The starting design is a helical minibinder of 64 residues that has no well-defined placement on its target, a PemK/MazF family toxin from a type II toxin-antitoxin system. All complexes described here are computational models, and the binding outcomes are predicted from them rather than measured.

Target sequence: MAITFTPRRGAILMCDFGPDPLDPRTFPLRLPPVSAAPEVWKARRVIVVSVDRLNHKHGAGPGLCTVVPCSATPPATAGPWDVPFAARSYRSFTKDVWASCASLFRVSHARLDRVIAGQGYRGDFLVPDDMARVEAGIRSALGL

Starting binder sequence: GLSEKERKADIRANPERLKDFKEDMASVVEFYKGNPKLIERQFKLLAAMYGFFLKDALDVIAEQ

Computed backbone of the complex, before any changes:
């Protein structure tokens, strides 16, 4: 069920990025991609990185926020934009994950849910030092 | 803004929101036991996301 609260910077949430863009039942492609890199899809843990005033609702309906997805698949060649978090470093990370800071997305609140793992909700917020690590990964990915 | 009475009435009027907050608090305490400053930080941020002042939510819970 989509969130009904305003997401805060540093929140760890679940985001549904939608179906596989290469699935012909959902996205019937005229030509199959020959060497396409994988786009982000499916439900993933995300970190909210936009400042709180950009995260507000739009009237009575869902607003937008900017997120970085996390992957449980280790990057083949890690860069400074691949920020690691060990399993159990936060309640929301049940496995080792990498925040993929090159993959910034502006998403609707309608795509967001609380992380549910095991027997309950696993909402977490990055501590300031870890948010700074993610910020550095984003800056690196953007050449800043 | 809203008075304390109005804020607490809003919390009581939305029991599912309060239930979700209580479940989050229990999970935070269990997971981060031994780190009370981290627990407090997580409580304040969670309360703010649900639209509560932490003190107001705790007062309403204590009435139960």
């Amino acid at each position: 069920m989509a969130i009904t609260f305003t997401p805060r910077r540093g929140a760890i949430l679940m985001c549904d990025f939608g179906p596989d863009p290469l699935d012909p039942r959902t996205f019937p492609l005229r030509l199959p991609p020959v060497s396409a890199a994988p786009e982000v899809w499916k439900a993933r843990r995300v970190i909210v990185v936009s400042v709180d005033r950009l995260n507000h609702k739009h009237g009575a309906g869902p607003g937008l926020c900017t997120v970085v997805p996390c992957s449980a698949t280790p990057p083949a060649t890690a860069g400074p934009w691949d920020v690691p978090f060990a399993a159990r470093s936060y309640r929301s990370f049940t496995k080792d994950v990498w925040a993929s800071c090159a993959s910034l997305f502006r998403v609707s609140h309608a795509r967001l849910d609380r992380v549910i793992a095991g027997q309950g909700y696993r909402g977490d917020f990055l501590v300031p030092d870890d948010m700074a690590r993610v910020e550095a990964g984003i800056r690196s990915a953007l050449g800043l | 803004g809203l008075s304390e009475k109005e804020r607490k009435a809003d919390i009581r009027a939305n029991p599912e929101r309060l239930k979700d907050f209580k479940e989050d608090m229990a999970s935070v305490v269990e997971f981060y036991k031994g780190n009370p400053k981290l627990i407090e930080r997580q409580f304040k941020l969670l309360a703010a996301m649900y639209g509560f002042f932490l003190k107001d939510a705790l007062d309403v819970i204590a009435e139960q």

Each candidate is made from, and compared with, the best design so far, called the baseline. Candidate 1 carries L45A in binder helix 3, where Leu45 has no assignable partner. Predicted binding is essentially unchanged, and the binder's placement remains uncertain with the smaller side chain.

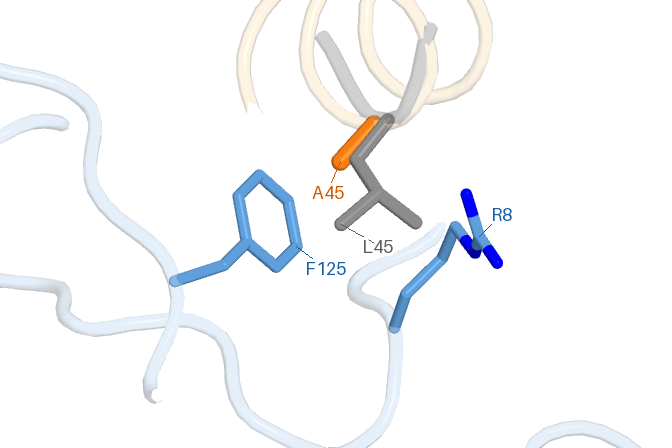
L45A is shown with the old side chain in gray, the new one in orange, and target Arg8 and Phe125 in blue. These views use one predicted model apiece and draw its polar contacts as dashes; the text goes by what most predictions agree on, which may be fewer bonds.

Candidate 2, A48K, replaces a small helix 3 residue, also without known contacts, with a long cationic one. Computed binding stays about level, and no definite interface emerges.

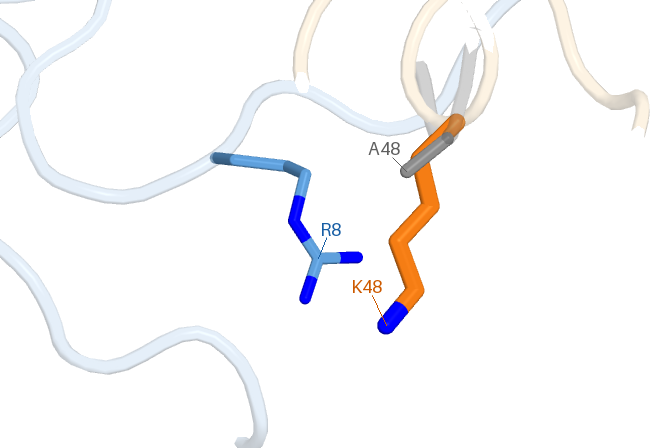
A48K is shown with target Arg8.

In candidate 3, D20E lengthens an acidic side chain of helix 2 whose partners are undefined. The substitution is predicted to leave binding much as it was, with the complex still unresolved.

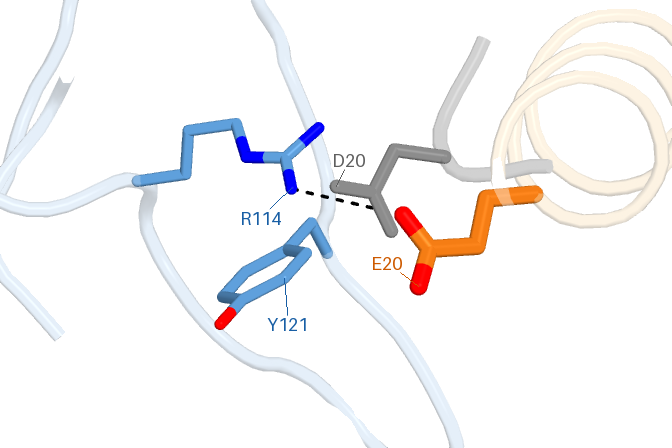
D20E is shown with target Arg114 and Tyr121.

Candidate 4, R41K+L58Y, alters helices 3 and 4, respectively, at positions with no established contacts. Predicted binding is about the same, and neither new residue can be reliably located against the target.

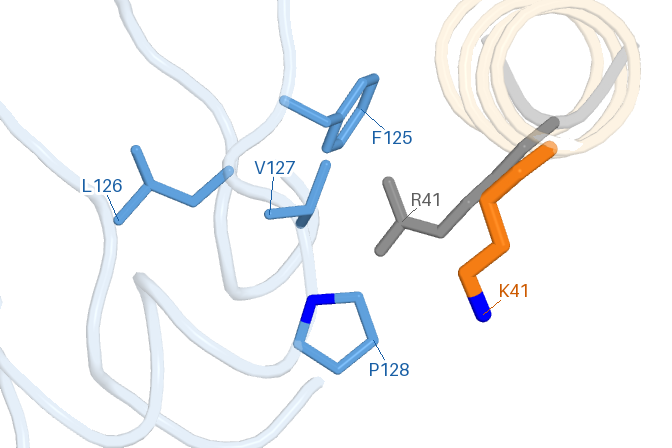
R41K is shown with target Phe125, Leu126, Val127 and Pro128.

Candidate 5 introduces M49V, exchanging a flexible helix 3 methionine of unknown contacts for a short, branched residue. Computed binding hardly moves, and the placement stays ambiguous.

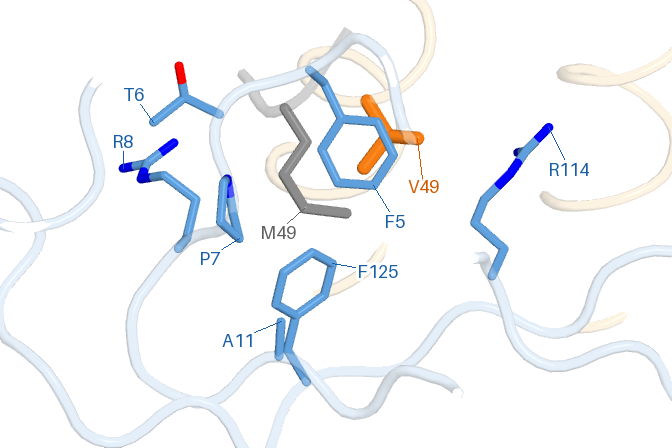
M49V is shown with target residues including Phe5, Arg8, Arg114 and Phe125.

In candidate 6, Q42F puts an aromatic ring in place of a helix 3 amide that has no identifiable partner. Predicted binding is weaker. Without a dependable model of the interface, contacts cannot explain the loss.

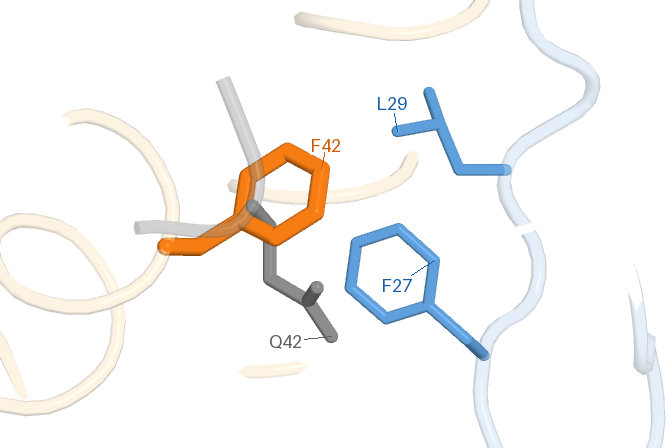
Q42F is shown with target Phe27 and Leu29, with the old binder superimposed on the new pose.

Candidate 7, S27Y, enlarges a helix 2 serine whose contacts are likewise undetermined. Computed binding goes down, again with no clear structural cause. The starting design remains the baseline.

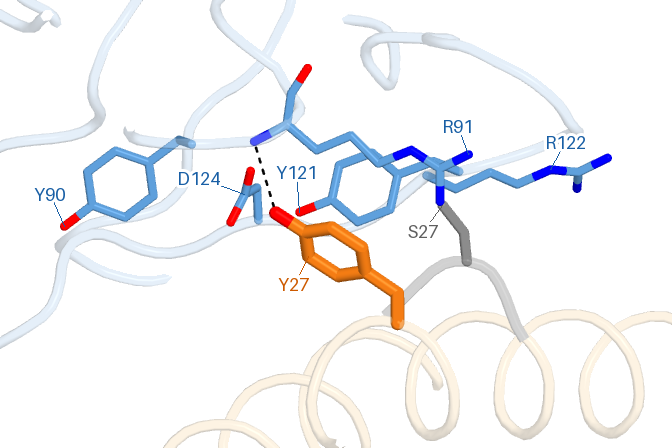
S27Y is shown with target Tyr90, Arg91, Tyr121, Arg122 and Asp124.

Candidate 8, R41M+L45R, changes two residues one turn apart on helix 3, neither with a defined partner. Predicted binding is much stronger, and both substitutions enter the baseline. The binder now has a definite position: its Met41 rests against target Val127, while its Arg45 lies against target Phe125 and hydrogen-bonds to the backbone of target Arg9. Methionine plausibly suits the nonpolar valine, and arginine can both cover a ring and donate a hydrogen bond. Neither substitution is tested alone, so the gain belongs to the pair.

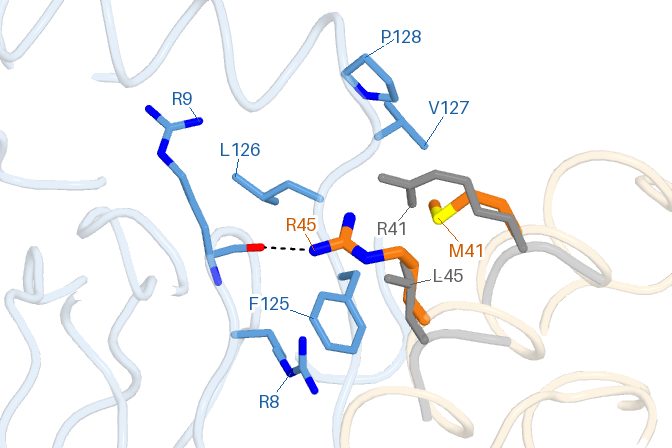
R41M+L45R is shown with target Arg8, Arg9 and Phe125 through Pro128.

Candidate 9 makes L38M in helix 3, where Leu38 only grazes target Val127. Computed binding goes up, and the substitution is kept. Binder Met38 makes fuller contact with that valine, probably because its longer, unbranched side chain reaches a surface that leucine leaves mostly uncovered.

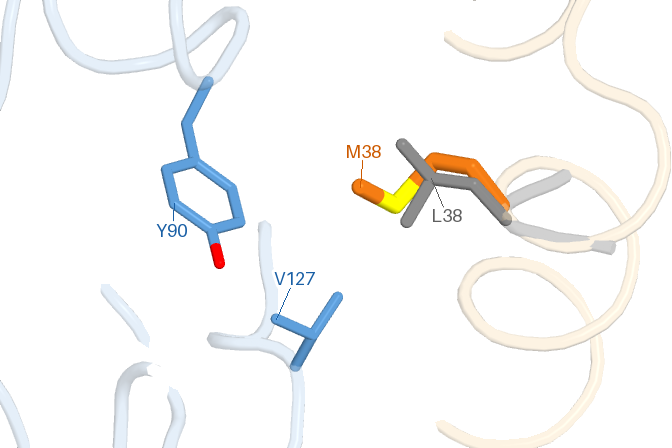
L38M is shown with target Tyr90 and Val127.

In candidate 10, S27I replaces the helix 2 serine, which now sits against target Arg91 and hydrogen-bonds to it. This is predicted to weaken binding greatly. Isoleucine still touches the arginine but cannot form the hydrogen bond, and binder Asp24 loses its bond to the backbone of target Gly123. The site appears to prefer a small polar residue, consistent with the earlier result for tyrosine.

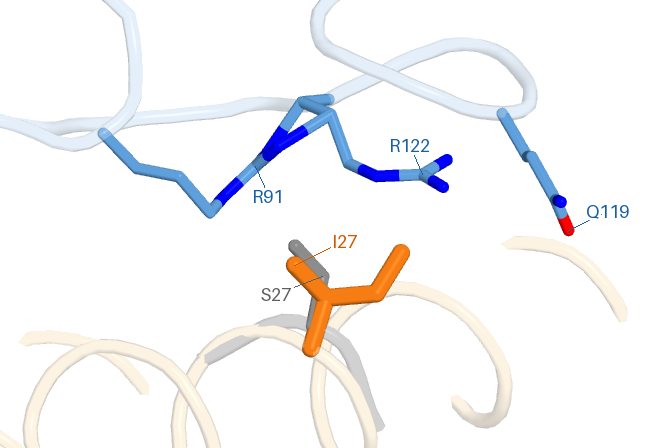
S27I is shown with target Arg91, Gln119 and Arg122.

Candidate 11 is Y32L+Y50F. Binder Tyr32, in helix 2, lies against target Tyr90 and Arg91 and hydrogen-bonds to target Asp124 and the Arg91 backbone. Binder Tyr50, in helix 3, contacts target Phe5. Predicted binding is far weaker, and the binder no longer has a reliable placement. Losing the Tyr32 hydrogen bonds is a plausible cause, but both tyrosines give up a hydroxyl and their contributions cannot be separated.

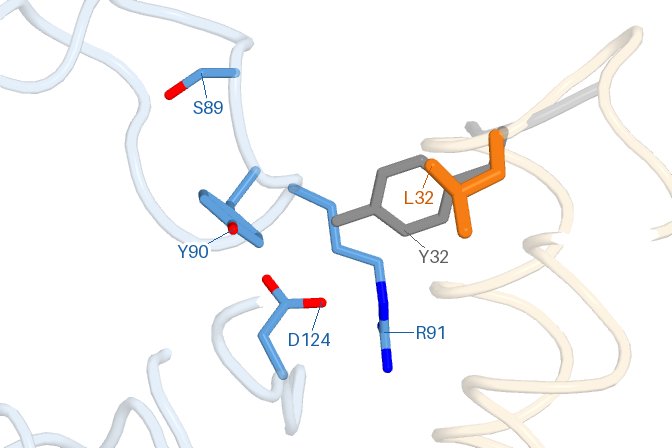
Y32L is shown with target Ser89, Tyr90, Arg91 and Asp124, with the variant superimposed on the earlier design's pose.

Candidate 12 carries D24E in helix 2. Binder Asp24 forms salt bridges with target Arg91 and Arg114 and a hydrogen bond to the backbone of target Gly123. Computed binding goes up sharply, making this candidate the baseline. Glu24 retains the bridge to target Arg91 and settles against target Tyr121. Binder Asp20 also gains contact with that tyrosine, while target Arg122 acquires a salt bridge from binder Glu23 and a contact from binder Ser27. In exchange, binder Asp20, Tyr32 and Leu46 lose packing against target Arg114, Tyr90 and Gly123, respectively. The extra methylene seems to let helix 2 engage the target's Tyr121 and Arg122 while preserving the charge pairing with Arg91.

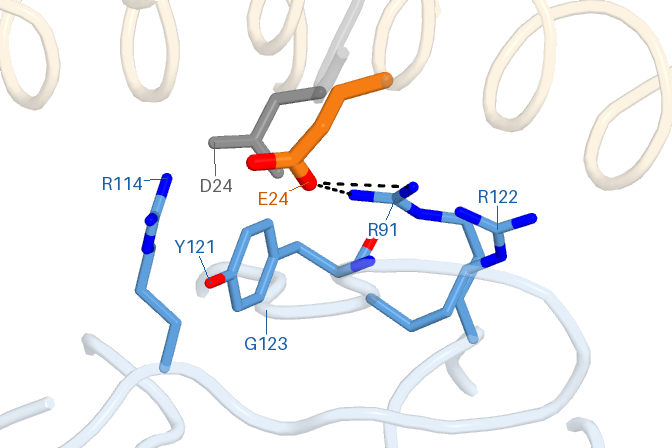
D24E is shown with target Arg91, Arg114, Tyr121, Arg122 and Gly123.

In candidate 13, E24W replaces the same glutamate, the partner of target Arg91 and Tyr121, with a bulky aromatic residue. Predicted binding is much weaker. Tryptophan contacts target Phe5, Arg114 and Gly123, and binder Met49 and Tyr50 pick up target Arg8 and Phe5, respectively. However, the bridge to Arg91 disappears, along with the contact of binder Asp20 with target Tyr121 and the polar bonds from binder Glu23 and Ser27 to target Arg122. Added packing apparently cannot compensate for this network.

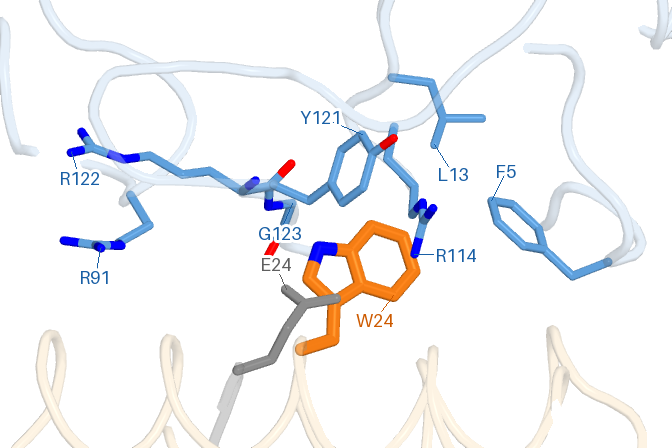
E24W is shown with target residues including Phe5, Arg91, Arg114, Tyr121 and Gly123.

Candidate 14, L46V, shortens a helix 3 leucine that rests on target Phe125. The substitution is predicted to weaken binding. Valine only skims target Arg91, Arg114, Gly123 and Phe125. Although binder Glu24 gains packing against target Arg91, binder Asp20 loses its interactions with target Arg114 and Tyr121, and binder Arg45 loses its bond to target Arg9. Valine is probably too short to fill the space, loosening the fit of both helices.

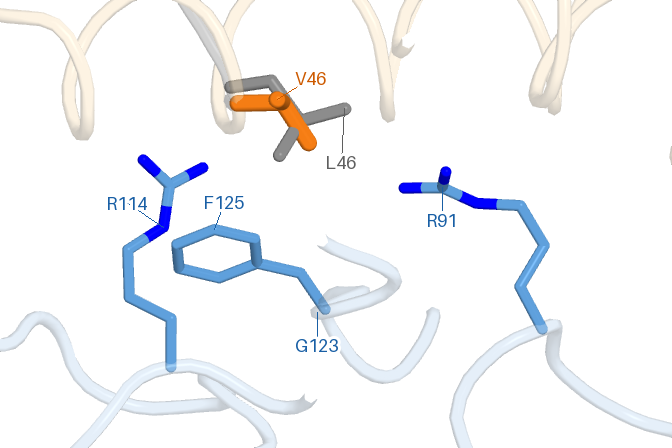
L46V is shown with target Arg91, Arg114, Gly123 and Phe125.

With E23R, candidate 15 reverses the charge of the helix 2 residue that pairs with target Arg122. Computed binding goes down. Binder Arg23 finds no consistent partner, and binder Ser27 no longer packs against the target arginine. This suggests that the salt bridge also holds Arg122 in position for its neighboring contact.

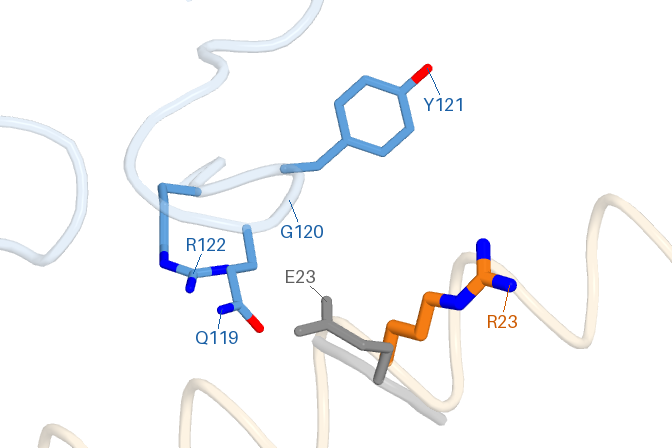
E23R is shown with target Gln119 through Arg122.

Candidate 16, L46E+M49D, places two acids on helix 3, where Leu46 contacts target Phe125 and Met49 contacts target Phe5, Arg114 and Phe125. Predicted binding is far weaker. Binder Glu46 and Asp49 form salt bridges with target Arg91 and Arg8 and still touch Phe125 and Phe5, respectively, and binder Tyr32 regains target Tyr90. Yet like charges now approach each other, with binder Glu46 near target Asp124 and binder Arg45 near target Arg8. Binder Asp20 and Glu24 also leave target Tyr121, and Asp20 loses its bridge to target Arg114. Repulsion and the cost of burying charge beside aromatic rings may outweigh the new bridges, though neither substitution can be singled out.

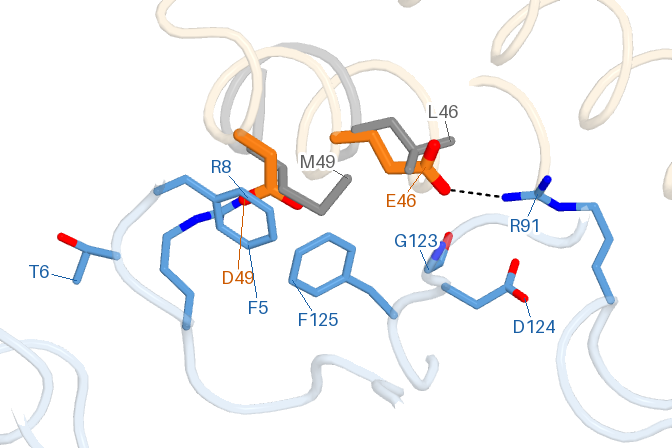
L46E+M49D is shown with target residues including Phe5, Arg8, Arg91, Asp124 and Phe125.

Candidate 17 is D20Y+L46I. In helix 2, Asp20 pairs with target Arg114 and touches target Tyr121, while in helix 3, Leu46 meets target Phe125. Computed binding goes down steeply. Isoleucine keeps the Phe125 contact, whereas tyrosine lies against Arg114 without a salt bridge. Binder Glu23 loses target Arg122, and binder Glu24 trades target Tyr121 for a hydrogen bond to the Gly123 backbone. Binder Met49 and Tyr50 gain target Arg8 and Phe5, respectively. The pattern resembles that of E24W and suggests a disrupted acidic face on helix 2, although the branching of isoleucine may also contribute.

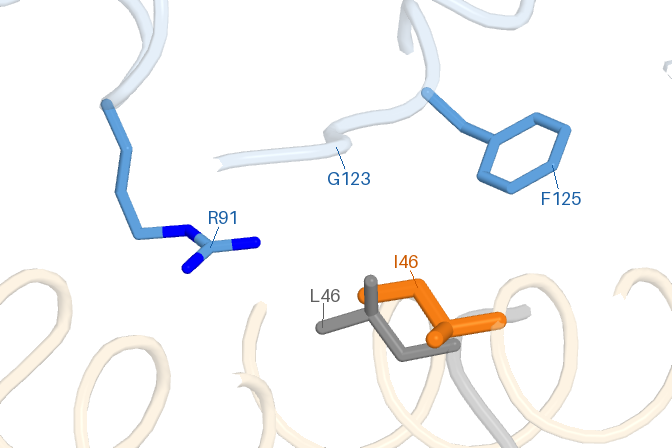
L46I is shown with target Arg91, Gly123 and Phe125.

The best design overall is candidate 12, which carries D24E+L38M+R41M+L45R. Its predicted binding is much stronger than that of the starting design, and its interface is modeled with confidence.

Final binder sequence: GLSEKERKADIRANPERLKDFKEEMASVVEFYKGNPKMIEMQFKRLAAMYGFFLKDALDVIAEQ

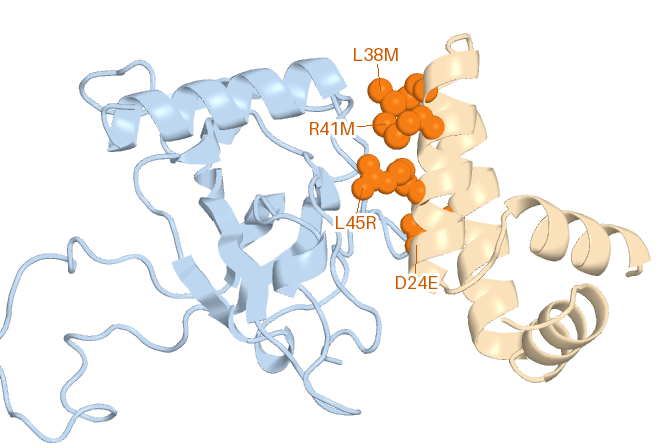
The final complex is shown with the target in pale blue, the binder in pale orange, and side chains that differ from the start as orange spheres.

The predictions favor a binder that meets this target's loops with two kinds of surface. On helix 2, they favor acids at positions 20, 23 and 24, facing target Arg114, Arg122 and Arg91, respectively, with glutamate preferred at 24, where it also reaches target Tyr121. A small polar residue suits position 27, whose serine hydrogen-bonds to target Arg91 and Arg122. Binder Tyr32 and Tyr50 supply hydrogen bonds to target Asp124 and Arg114, while binder Val28 and Phe31, neither of them varied, pack around target Arg91.

On helix 3, the models favor long nonpolar side chains: Met38 and Met41 over target Val127, and Leu46 and Met49 around target Phe125. Alongside them, binder Gln42 and Arg45 hydrogen-bond to the target backbone at Phe125 and Arg9. The predictions disfavor bulky residues at binder positions 24 and 27, a positive charge at 23 and a shorter side chain at 46. Among paired substitutions, they disfavor acids at 46 and 49, removal of the tyrosines at 32 and 50, and tyrosine at 20 with isoleucine at 46.